# An antibody Fv against an enterococcal immunoglobulin-like protein

The target was an immunoglobulin-like domain-containing protein from Enterococcus, possibly a single domain of it. The site lay mostly in loops and mixed acidic, basic and hydrophobic side chains.

Target sequence: MTIDPYIYGSENITGQYTGAVESGKLYVNKKYSGVIGGTFIDGRFKFYALHRFGAEDLVELEGLSGDNKVLVEKQVVKIKQNLKEAEI

Starting Fv: VH: QVQLQQSGPRLVRPSQTLSLTCAISGDSVSTSGSSWSWIRQSPSRGLEWLGRTRYLGGWTNEYAVSVKSRITVNPDTSRNQFTLQLNSVTPEDTALYYCARKKVDKGKRLSEYWGQGTLVTVSS VL: QSALTQPASVSGSPGQSITISCTGTSSDDGYLDLVTWYQQHPDKAPKVLLYYVDERPSGVSSRFSGSKSGNTASLTISGLQAEDQADYHCSSPGSDNVLVFGGGTKLTVL

In silico complex, binder last:
Amino acid sequence: MTIDPYIYGSENITGQYTGAVESGKLYVNKKYSGVIGGTFIDGRFKFYALHRFGAEDLVELEGLSGDNKVLVEKQVVKIKQNLKEAEI
Amino acid sequence: QVQLQQSGPRLVRPSQTLSLTCAISGDSVSTSGSSWSWIRQSPSRGLEWLGRTRYLGGWTNEYAVSVKSRITVNPDTSRNQFTLQLNSVTPEDTALYYCARKKVDKGKRLSEYWGQGTLVTVSS
Amino acid sequence: QSALTQPASVSGSPGQSITISCTGTSSDDGYLDLVTWYQQHPDKAPKVLLYYVDERPSGVSSRFSGSKSGNTASLTISGLQAEDQADYHCSSPGSDNVLVFGGGTKLTVL
């Protein structure tokens, strides 16, 4: 599973996966956030992100099988900002 | 534009409660994407994050493990301020106390402001 | 105690480049992606220089740059100037706390 850099405020965390990954499990500041979800189709995934963490939070995503076994250990979501830095 | 004005006592007796206030102008304490923190600084421990409050799908608070049993950080929307309460203080709580606001918006750079600092001495 | 280790002091001459390190434990590699650097002049509150390793707030000189390798983040100051003489702090998420600071580094400009 490879997680694209996440632009803070975007609707989804996105990336690529291989194998039998069917969902993502979200951790915020090292704690399970209570969220398992995402759409994993054709080697690409989308995971809904709005209102689930702040920009200063440590955000990690874990890849799960259909029976919720860990297939991909937690990975840090790299947060980026200032897509239009020249405007301000 | 955002300004943080600190107030509170400079001297507190051991075993009493340290109470500090951070008044906010140029922003609302309930603004989504803003977090409101207390940090203290001493020669022996350097900068030490104590806790924060923020509105993220509801009010949430986080506290440093070292003070978690004694600390409360509260927003006050009616007065547009946030407060620190630290119970059962000892001389080891003597420090320069700062409030800080961090804001990160979609597509914008980080904005972070610190108050002027309040030196609090805990002594009999 | 801080989980982030900084050198107690560094020094340099005007015009030189200097680097200040901020080292976590081996388990902190991902946490340092959120490293923030602060400059603090005497009797002043800290001011953010960099966040997310290498991103600058508006108004911060490009002489300040950042990098990360493994569990070590670095602040580099190029073209050192007398006004750069200050204390420098790093911060990141920690294993137990949402935010931890390094011990601080005093920069002396000779």

Every structure and binding outcome here was computed, and none was measured. HC and LC mark the antibody's heavy and light chains, each numbered sequentially; unmarked residues belong to the target.

In the starting model, HC Arg52 and HC Arg54 formed salt bridges with Glu56 and Asp57, while HC Ser35 hydrogen-bonded to Glu56. HC Val104 rested against Tyr8, Ala55 and Gln81, and LC Tyr31 against Lys30 and Leu58.

## The acidic loop and its surroundings

In step 1, with valine in place of LC Leu34, the predicted interface became much weaker. The leucine, in CDR-L1, had packed against Asp57 and Leu58. The variant could not be placed reliably on the target, leaving the cause unclear.

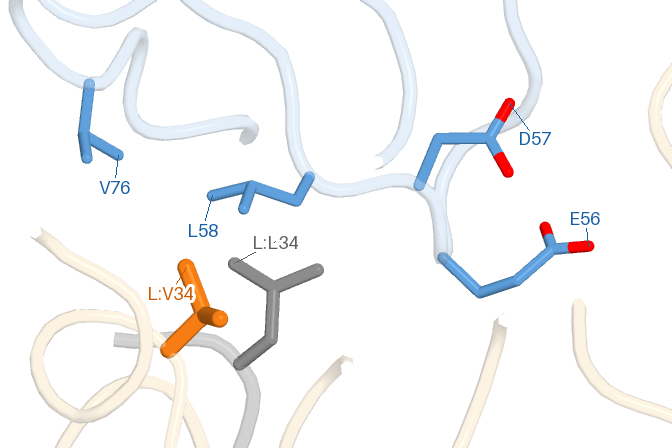
Valine in place of LC Leu34, with the old side chain gray, the new one orange, and target residues Glu56, Asp57, Leu58 and Val76 blue. Throughout, dashed lines are the polar contacts of just the one model drawn; the description keeps to bonds found in a majority of the models.

With glutamine in place of HC Arg109 in step 2, the modelled grip stayed about the same. This CDR-H3 position traded a salt bridge to Glu85 for a backbone hydrogen bond with Gln81, suggesting that the bridge was replaceable. The substitution was not kept.

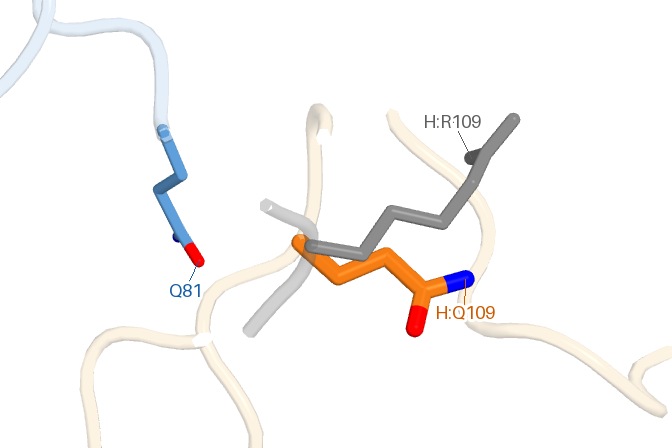
Glutamine in place of HC Arg109, the two binders overlaid near Gln81.

Step 3 combined lysine in place of HC Val104, threonine in place of HC Arg109 and arginine in place of LC Glu55, which by prediction greatly diminished binding. No dependable complex emerged. Lysine may have suited the valine's packing site poorly, and the new arginine may have been repelled by Lys80, but the effects could not be separated.

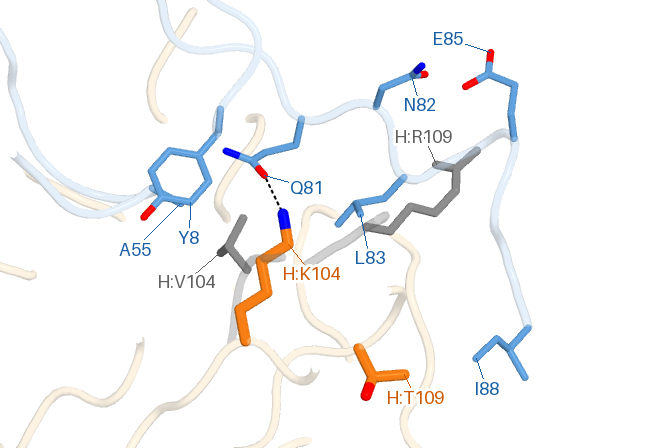
Lysine in place of HC Val104 and threonine in place of HC Arg109, with Tyr8, Ala55, Gln81 and Glu85.

Step 4 put histidine in place of HC Arg109, arginine in place of LC Tyr52 and phenylalanine in place of LC Ser58. The computed verdict was an impaired binder. LC Arg52 kept the hydrogen bond to the Ala55 backbone but lost the ring's packing on Ile79. The Glu85 bridge also went, as did the packing of HC Arg52 on Glu56. Neither residue at LC position 58 made lasting contact.

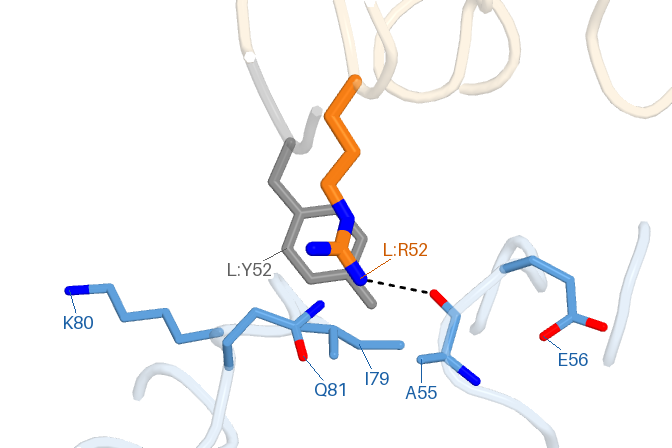
Arginine in place of LC Tyr52, with Ala55, Ile79 and Gln81.

Under tyrosine in place of HC Arg54 in step 5, the modelled interaction was strongly disfavoured, and the binding orientation became uncertain. The CDR-H2 arginine had paired with Glu56 and Asp57, whose negative charges a neutral ring probably complemented poorly.

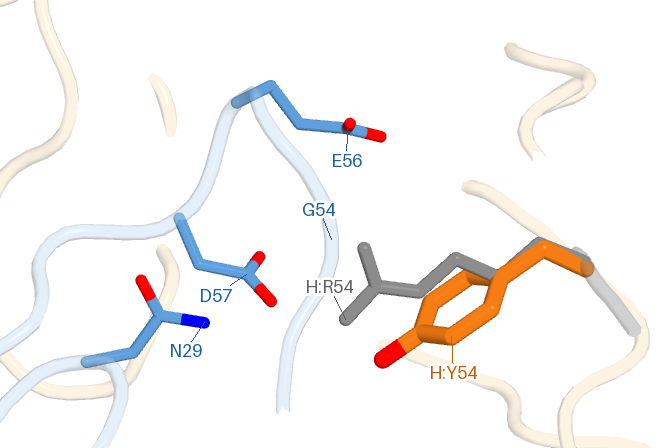
Tyrosine in place of HC Arg54, overlaid on the earlier complex near Glu56 and Asp57.

For step 6, lysine in place of HC Ser35, the prediction was much weaker binding, with no trustworthy arrangement. The small CDR-H1 serine had hydrogen-bonded to Glu56. Lysine offered a complementary charge but was perhaps too long for the space. The starting Fv remained the best design so far.

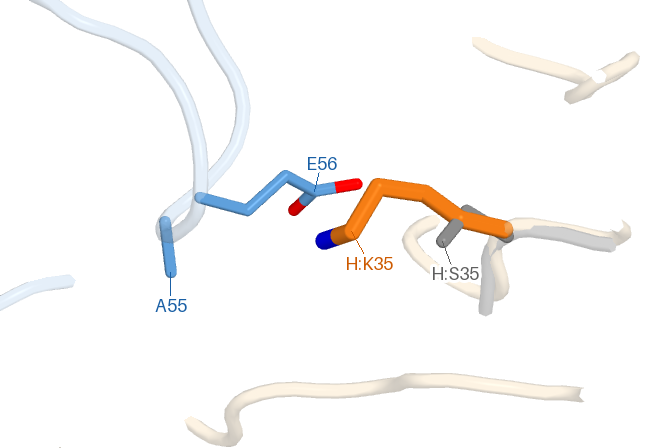
Lysine in place of HC Ser35, overlaid on the earlier complex near Ala55 and Glu56.

## The light-chain loops and neighbouring CDR-H3

In step 7, with tryptophan in place of LC Tyr52, the predicted interface became stronger. The larger CDR-L2 ring kept the Ala55 backbone hydrogen bond and extended its packing from Ile79 to Ala55, Lys80 and Gln81, a plausible source of the gain. The backbones of HC Asp105 and HC Lys108 also bonded to Gln81. This variant became the best design so far.

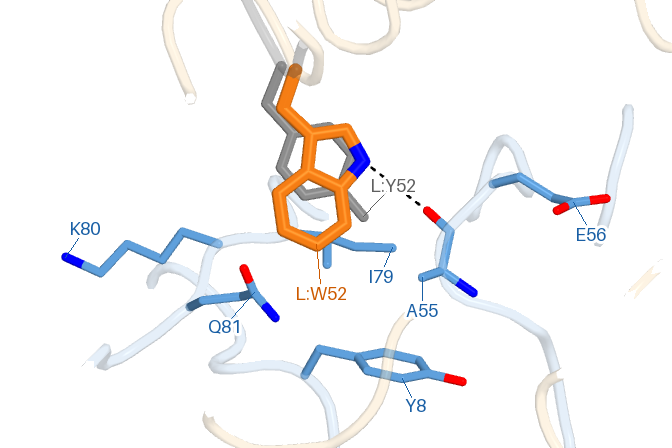
Tryptophan in place of LC Tyr52, with Ala55, Ile79, Lys80 and Gln81.

With threonine in place of LC Val98 in step 8, the Fv was expected to grip better, and the substitution was kept. The CDR-L3 valine had leaned on Asn29. Threonine made no consistent contact, but neighbouring LC Asn97 gained a hydrogen bond to Asn29, perhaps a better match for that amide. Elsewhere, HC Leu56 exchanged His51 for Gly54, and HC Arg54 lost its bridge to Glu56.

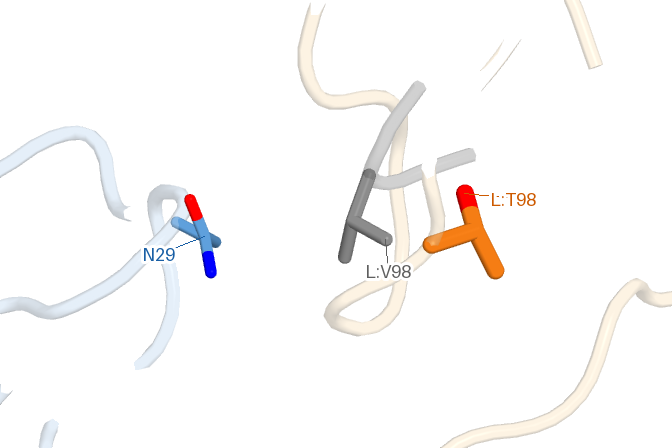
Threonine in place of LC Val98, with Asn29.

Step 9 brought arginine in place of HC Lys102, valine in place of LC Leu34 and tyrosine in place of LC Trp52, which by prediction greatly enhanced binding. All were carried forward. HC Arg102 lay against Glu56 without the lysine's salt bridge, and LC Val34 retained the packing on Glu56, Asp57 and Leu58. LC Tyr52 covered less of the target than tryptophan but kept the Ala55 bond.

Nearby, HC Lys106 gained a backbone-to-backbone hydrogen bond with Tyr8, HC Val104 packed against Gln81, and LC Glu55 met Lys80. Since the valine had fared badly alone and tryptophan had earlier beaten tyrosine, the benefit probably depended on context, and no single substitution could be credited.

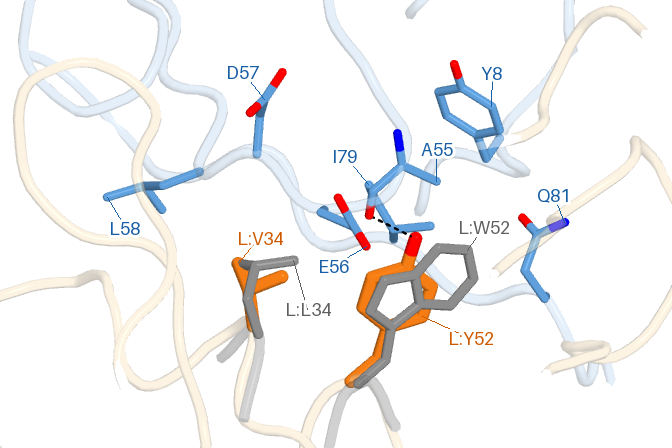
Tyrosine in place of LC Trp52 and valine in place of LC Leu34, with Ala55, Glu56, Asp57, Leu58 and Ile79.

## Contacts around Lys30, Gln81 and Glu56

Step 10 put tyrosine in place of HC Arg109, phenylalanine in place of LC Tyr31 and alanine in place of LC Gly94. The computed verdict was a badly impaired binder. Phenylalanine preserved the packing on Asn29, Lys30 and Leu58 but, lacking a hydroxyl, lost the bond to the Asn29 backbone. The other new residues made little or no contact. The Fv shifted, and CDR-H3 lost backbone bonds with Tyr8 and Gln81, though the responsible substitution was not isolated.

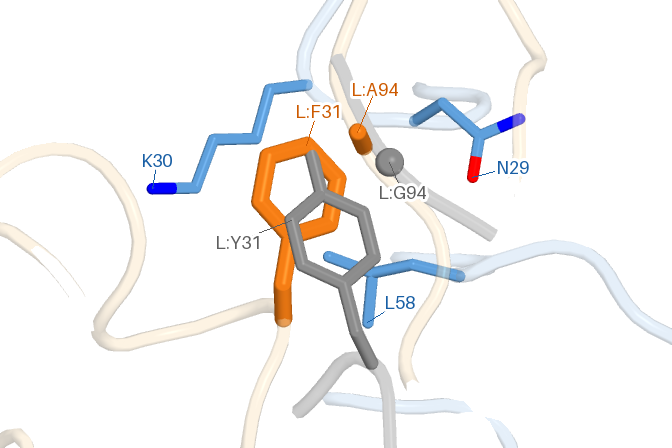
Phenylalanine in place of LC Tyr31 and alanine in place of LC Gly94, with Asn29, Lys30 and Leu58.

Under valine in place of LC Asp29 in step 11, the modelled interaction was heavily disfavoured, with no reliable placement. The aspartate had bonded to Lys30 through its own backbone, so its side chain may have helped indirectly, by shaping CDR-L1.

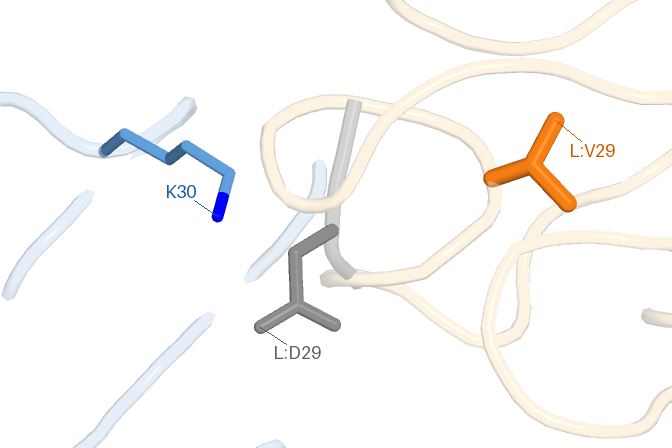
Valine in place of LC Asp29, overlaid on the earlier complex near Lys30.

For step 12, glutamine in place of LC Glu55, predicted binding fell far below the best design so far, and the complex was poorly defined. The CDR-L2 glutamate had lain along Lys80, Gln81 and Asn82, bonding to the Gln81 and Asn82 backbones. Glutamine's similar size suggested that the carboxylate itself mattered.

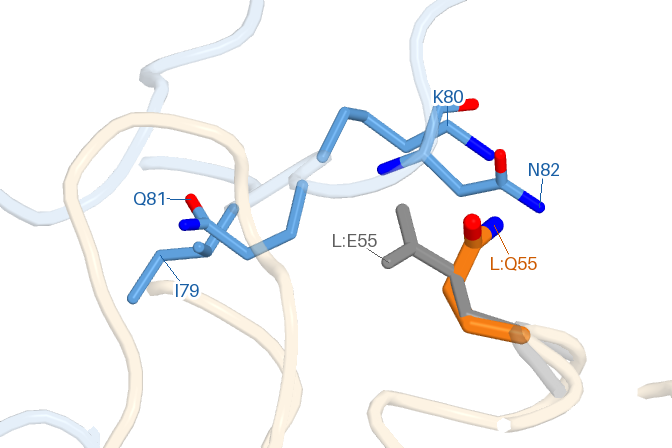
Glutamine in place of LC Glu55, overlaid on the earlier complex near Lys80, Gln81 and Asn82.

In step 13, with glycine in place of LC Leu99, the predicted interface became much weaker and its geometry uncertain. Glycine removed a side chain that had packed against Glu56, and may also have loosened CDR-L3.

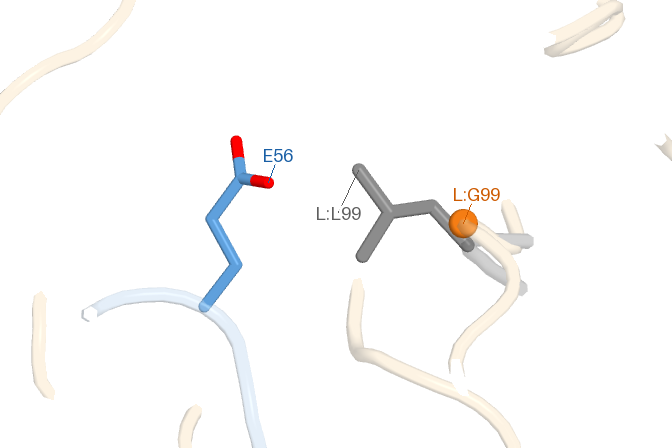
Glycine in place of LC Leu99, overlaid on the earlier complex near Glu56.

With methionine in place of LC Asp29 in step 14, the modelled grip was far worse. The Lys30 bond vanished and the Fv moved, breaking the polar links from HC Ser35 and HC Arg52 to Glu56. As with valine, a hydrophobic side chain seemed unable to support the loop as aspartate had.

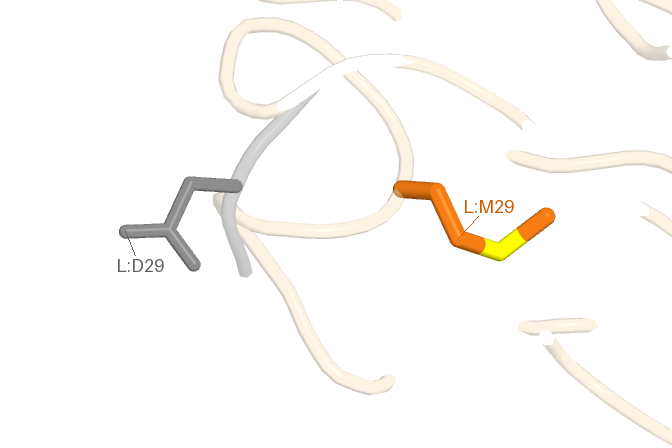
Methionine in place of LC Asp29, with the two binders overlaid.

## Packing from Phe53 to Leu58

Step 15, proline in place of LC Tyr31, was predicted to diminish binding sharply and gave no credible complex. Proline could supply neither the aromatic surface nor the hydroxyl that had engaged Asn29, and it may have distorted CDR-L1.

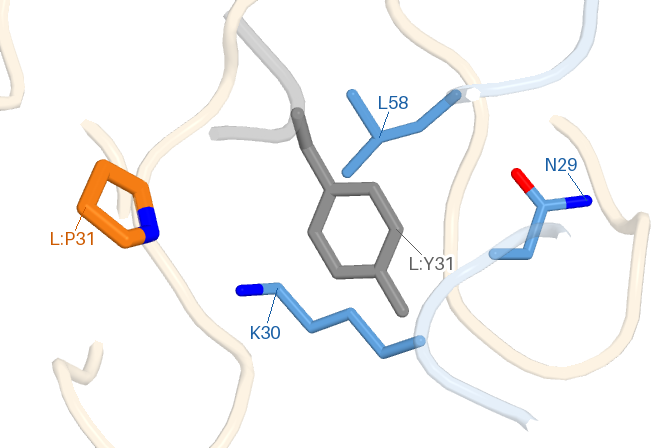
Proline in place of LC Tyr31, overlaid on the earlier complex near Asn29, Lys30 and Leu58.

Step 16 put valine in place of HC Leu56, and the computed verdict was a severely impaired binder. The CDR-H2 leucine had covered Phe53 and Gly54, whereas valine met His51 and Phe53. Its shorter reach may have caused the accompanying shift, which separated HC Asp105 from Gln81 and LC Val34 from Glu56. New light-chain contacts with Lys78 apparently did not compensate.

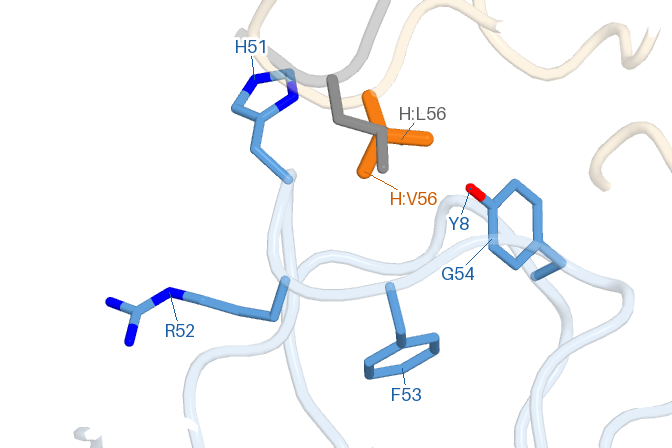
Valine in place of HC Leu56, with His51, Phe53 and Gly54.

In step 17, under threonine in place of HC Arg109, glycine in place of LC Val34 and arginine in place of LC Leu99, the modelled interaction was strongly disfavoured. Threonine engaged Gln81, and arginine swapped packing on Glu56 for a bond to its backbone. Glycine gave up the valine's hold on the acidic loop and only grazed Leu58. The Fv shifted and HC Arg52 lost its bridge to Asp57, so the combined losses probably outweighed the new bonds.

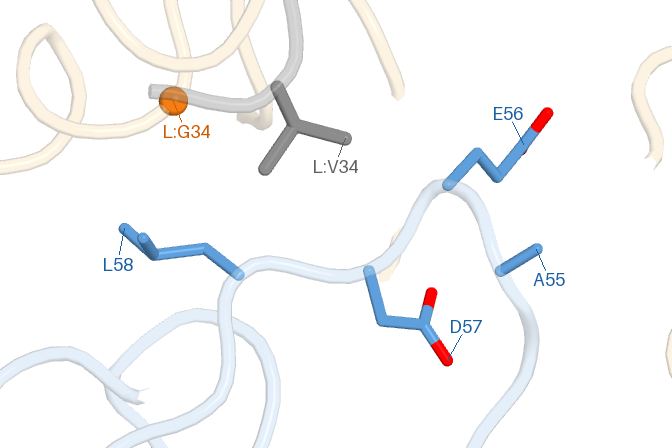
Glycine in place of LC Val34, with Glu56, Asp57 and Leu58.

## The whole interface

The best design overall came from step 9 and was predicted to bind far better than the start. It carried arginine in place of HC Lys102, valine in place of LC Leu34 and threonine in place of LC Val98.

Final Fv: VH: QVQLQQSGPRLVRPSQTLSLTCAISGDSVSTSGSSWSWIRQSPSRGLEWLGRTRYLGGWTNEYAVSVKSRITVNPDTSRNQFTLQLNSVTPEDTALYYCARRKVDKGKRLSEYWGQGTLVTVSS VL: QSALTQPASVSGSPGQSITISCTGTSSDDGYLDVVTWYQQHPDKAPKVLLYYVDERPSGVSSRFSGSKSGNTASLTISGLQAEDQADYHCSSPGSDNTLVFGGGTKLTVL

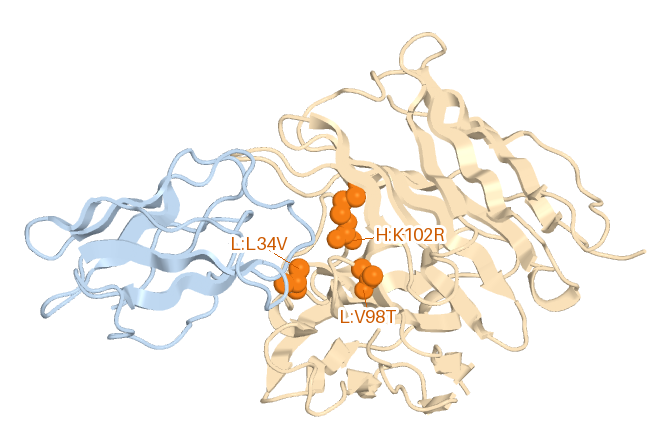
The final complex, with the target pale blue, the binder pale orange and side chains that differ from the start as orange spheres.

The predictions favoured surrounding Glu56 and Asp57 with positive charge from HC Arg52 and HC Arg54, a small hydroxyl from HC Ser35, and packing from HC Arg102, LC Val34 and LC Leu99. Around that centre, they favoured HC Leu56 against Phe53, the ring and hydroxyl of LC Tyr31 against Asn29, and aspartate at LC position 29. The stretch from Ile79 to Asn82 was best served by an aromatic hydrogen-bond donor at LC position 52, the carboxylate of LC Glu55 and the CDR-H3 backbone.

They argued against shortening HC Leu56 or LC Leu99, removing the charge from HC Arg54, LC Asp29 or LC Glu55, and placing lysine at HC position 35 or proline at LC position 31. The preferred size at LC positions 34 and 52 appeared to depend on the accompanying substitutions.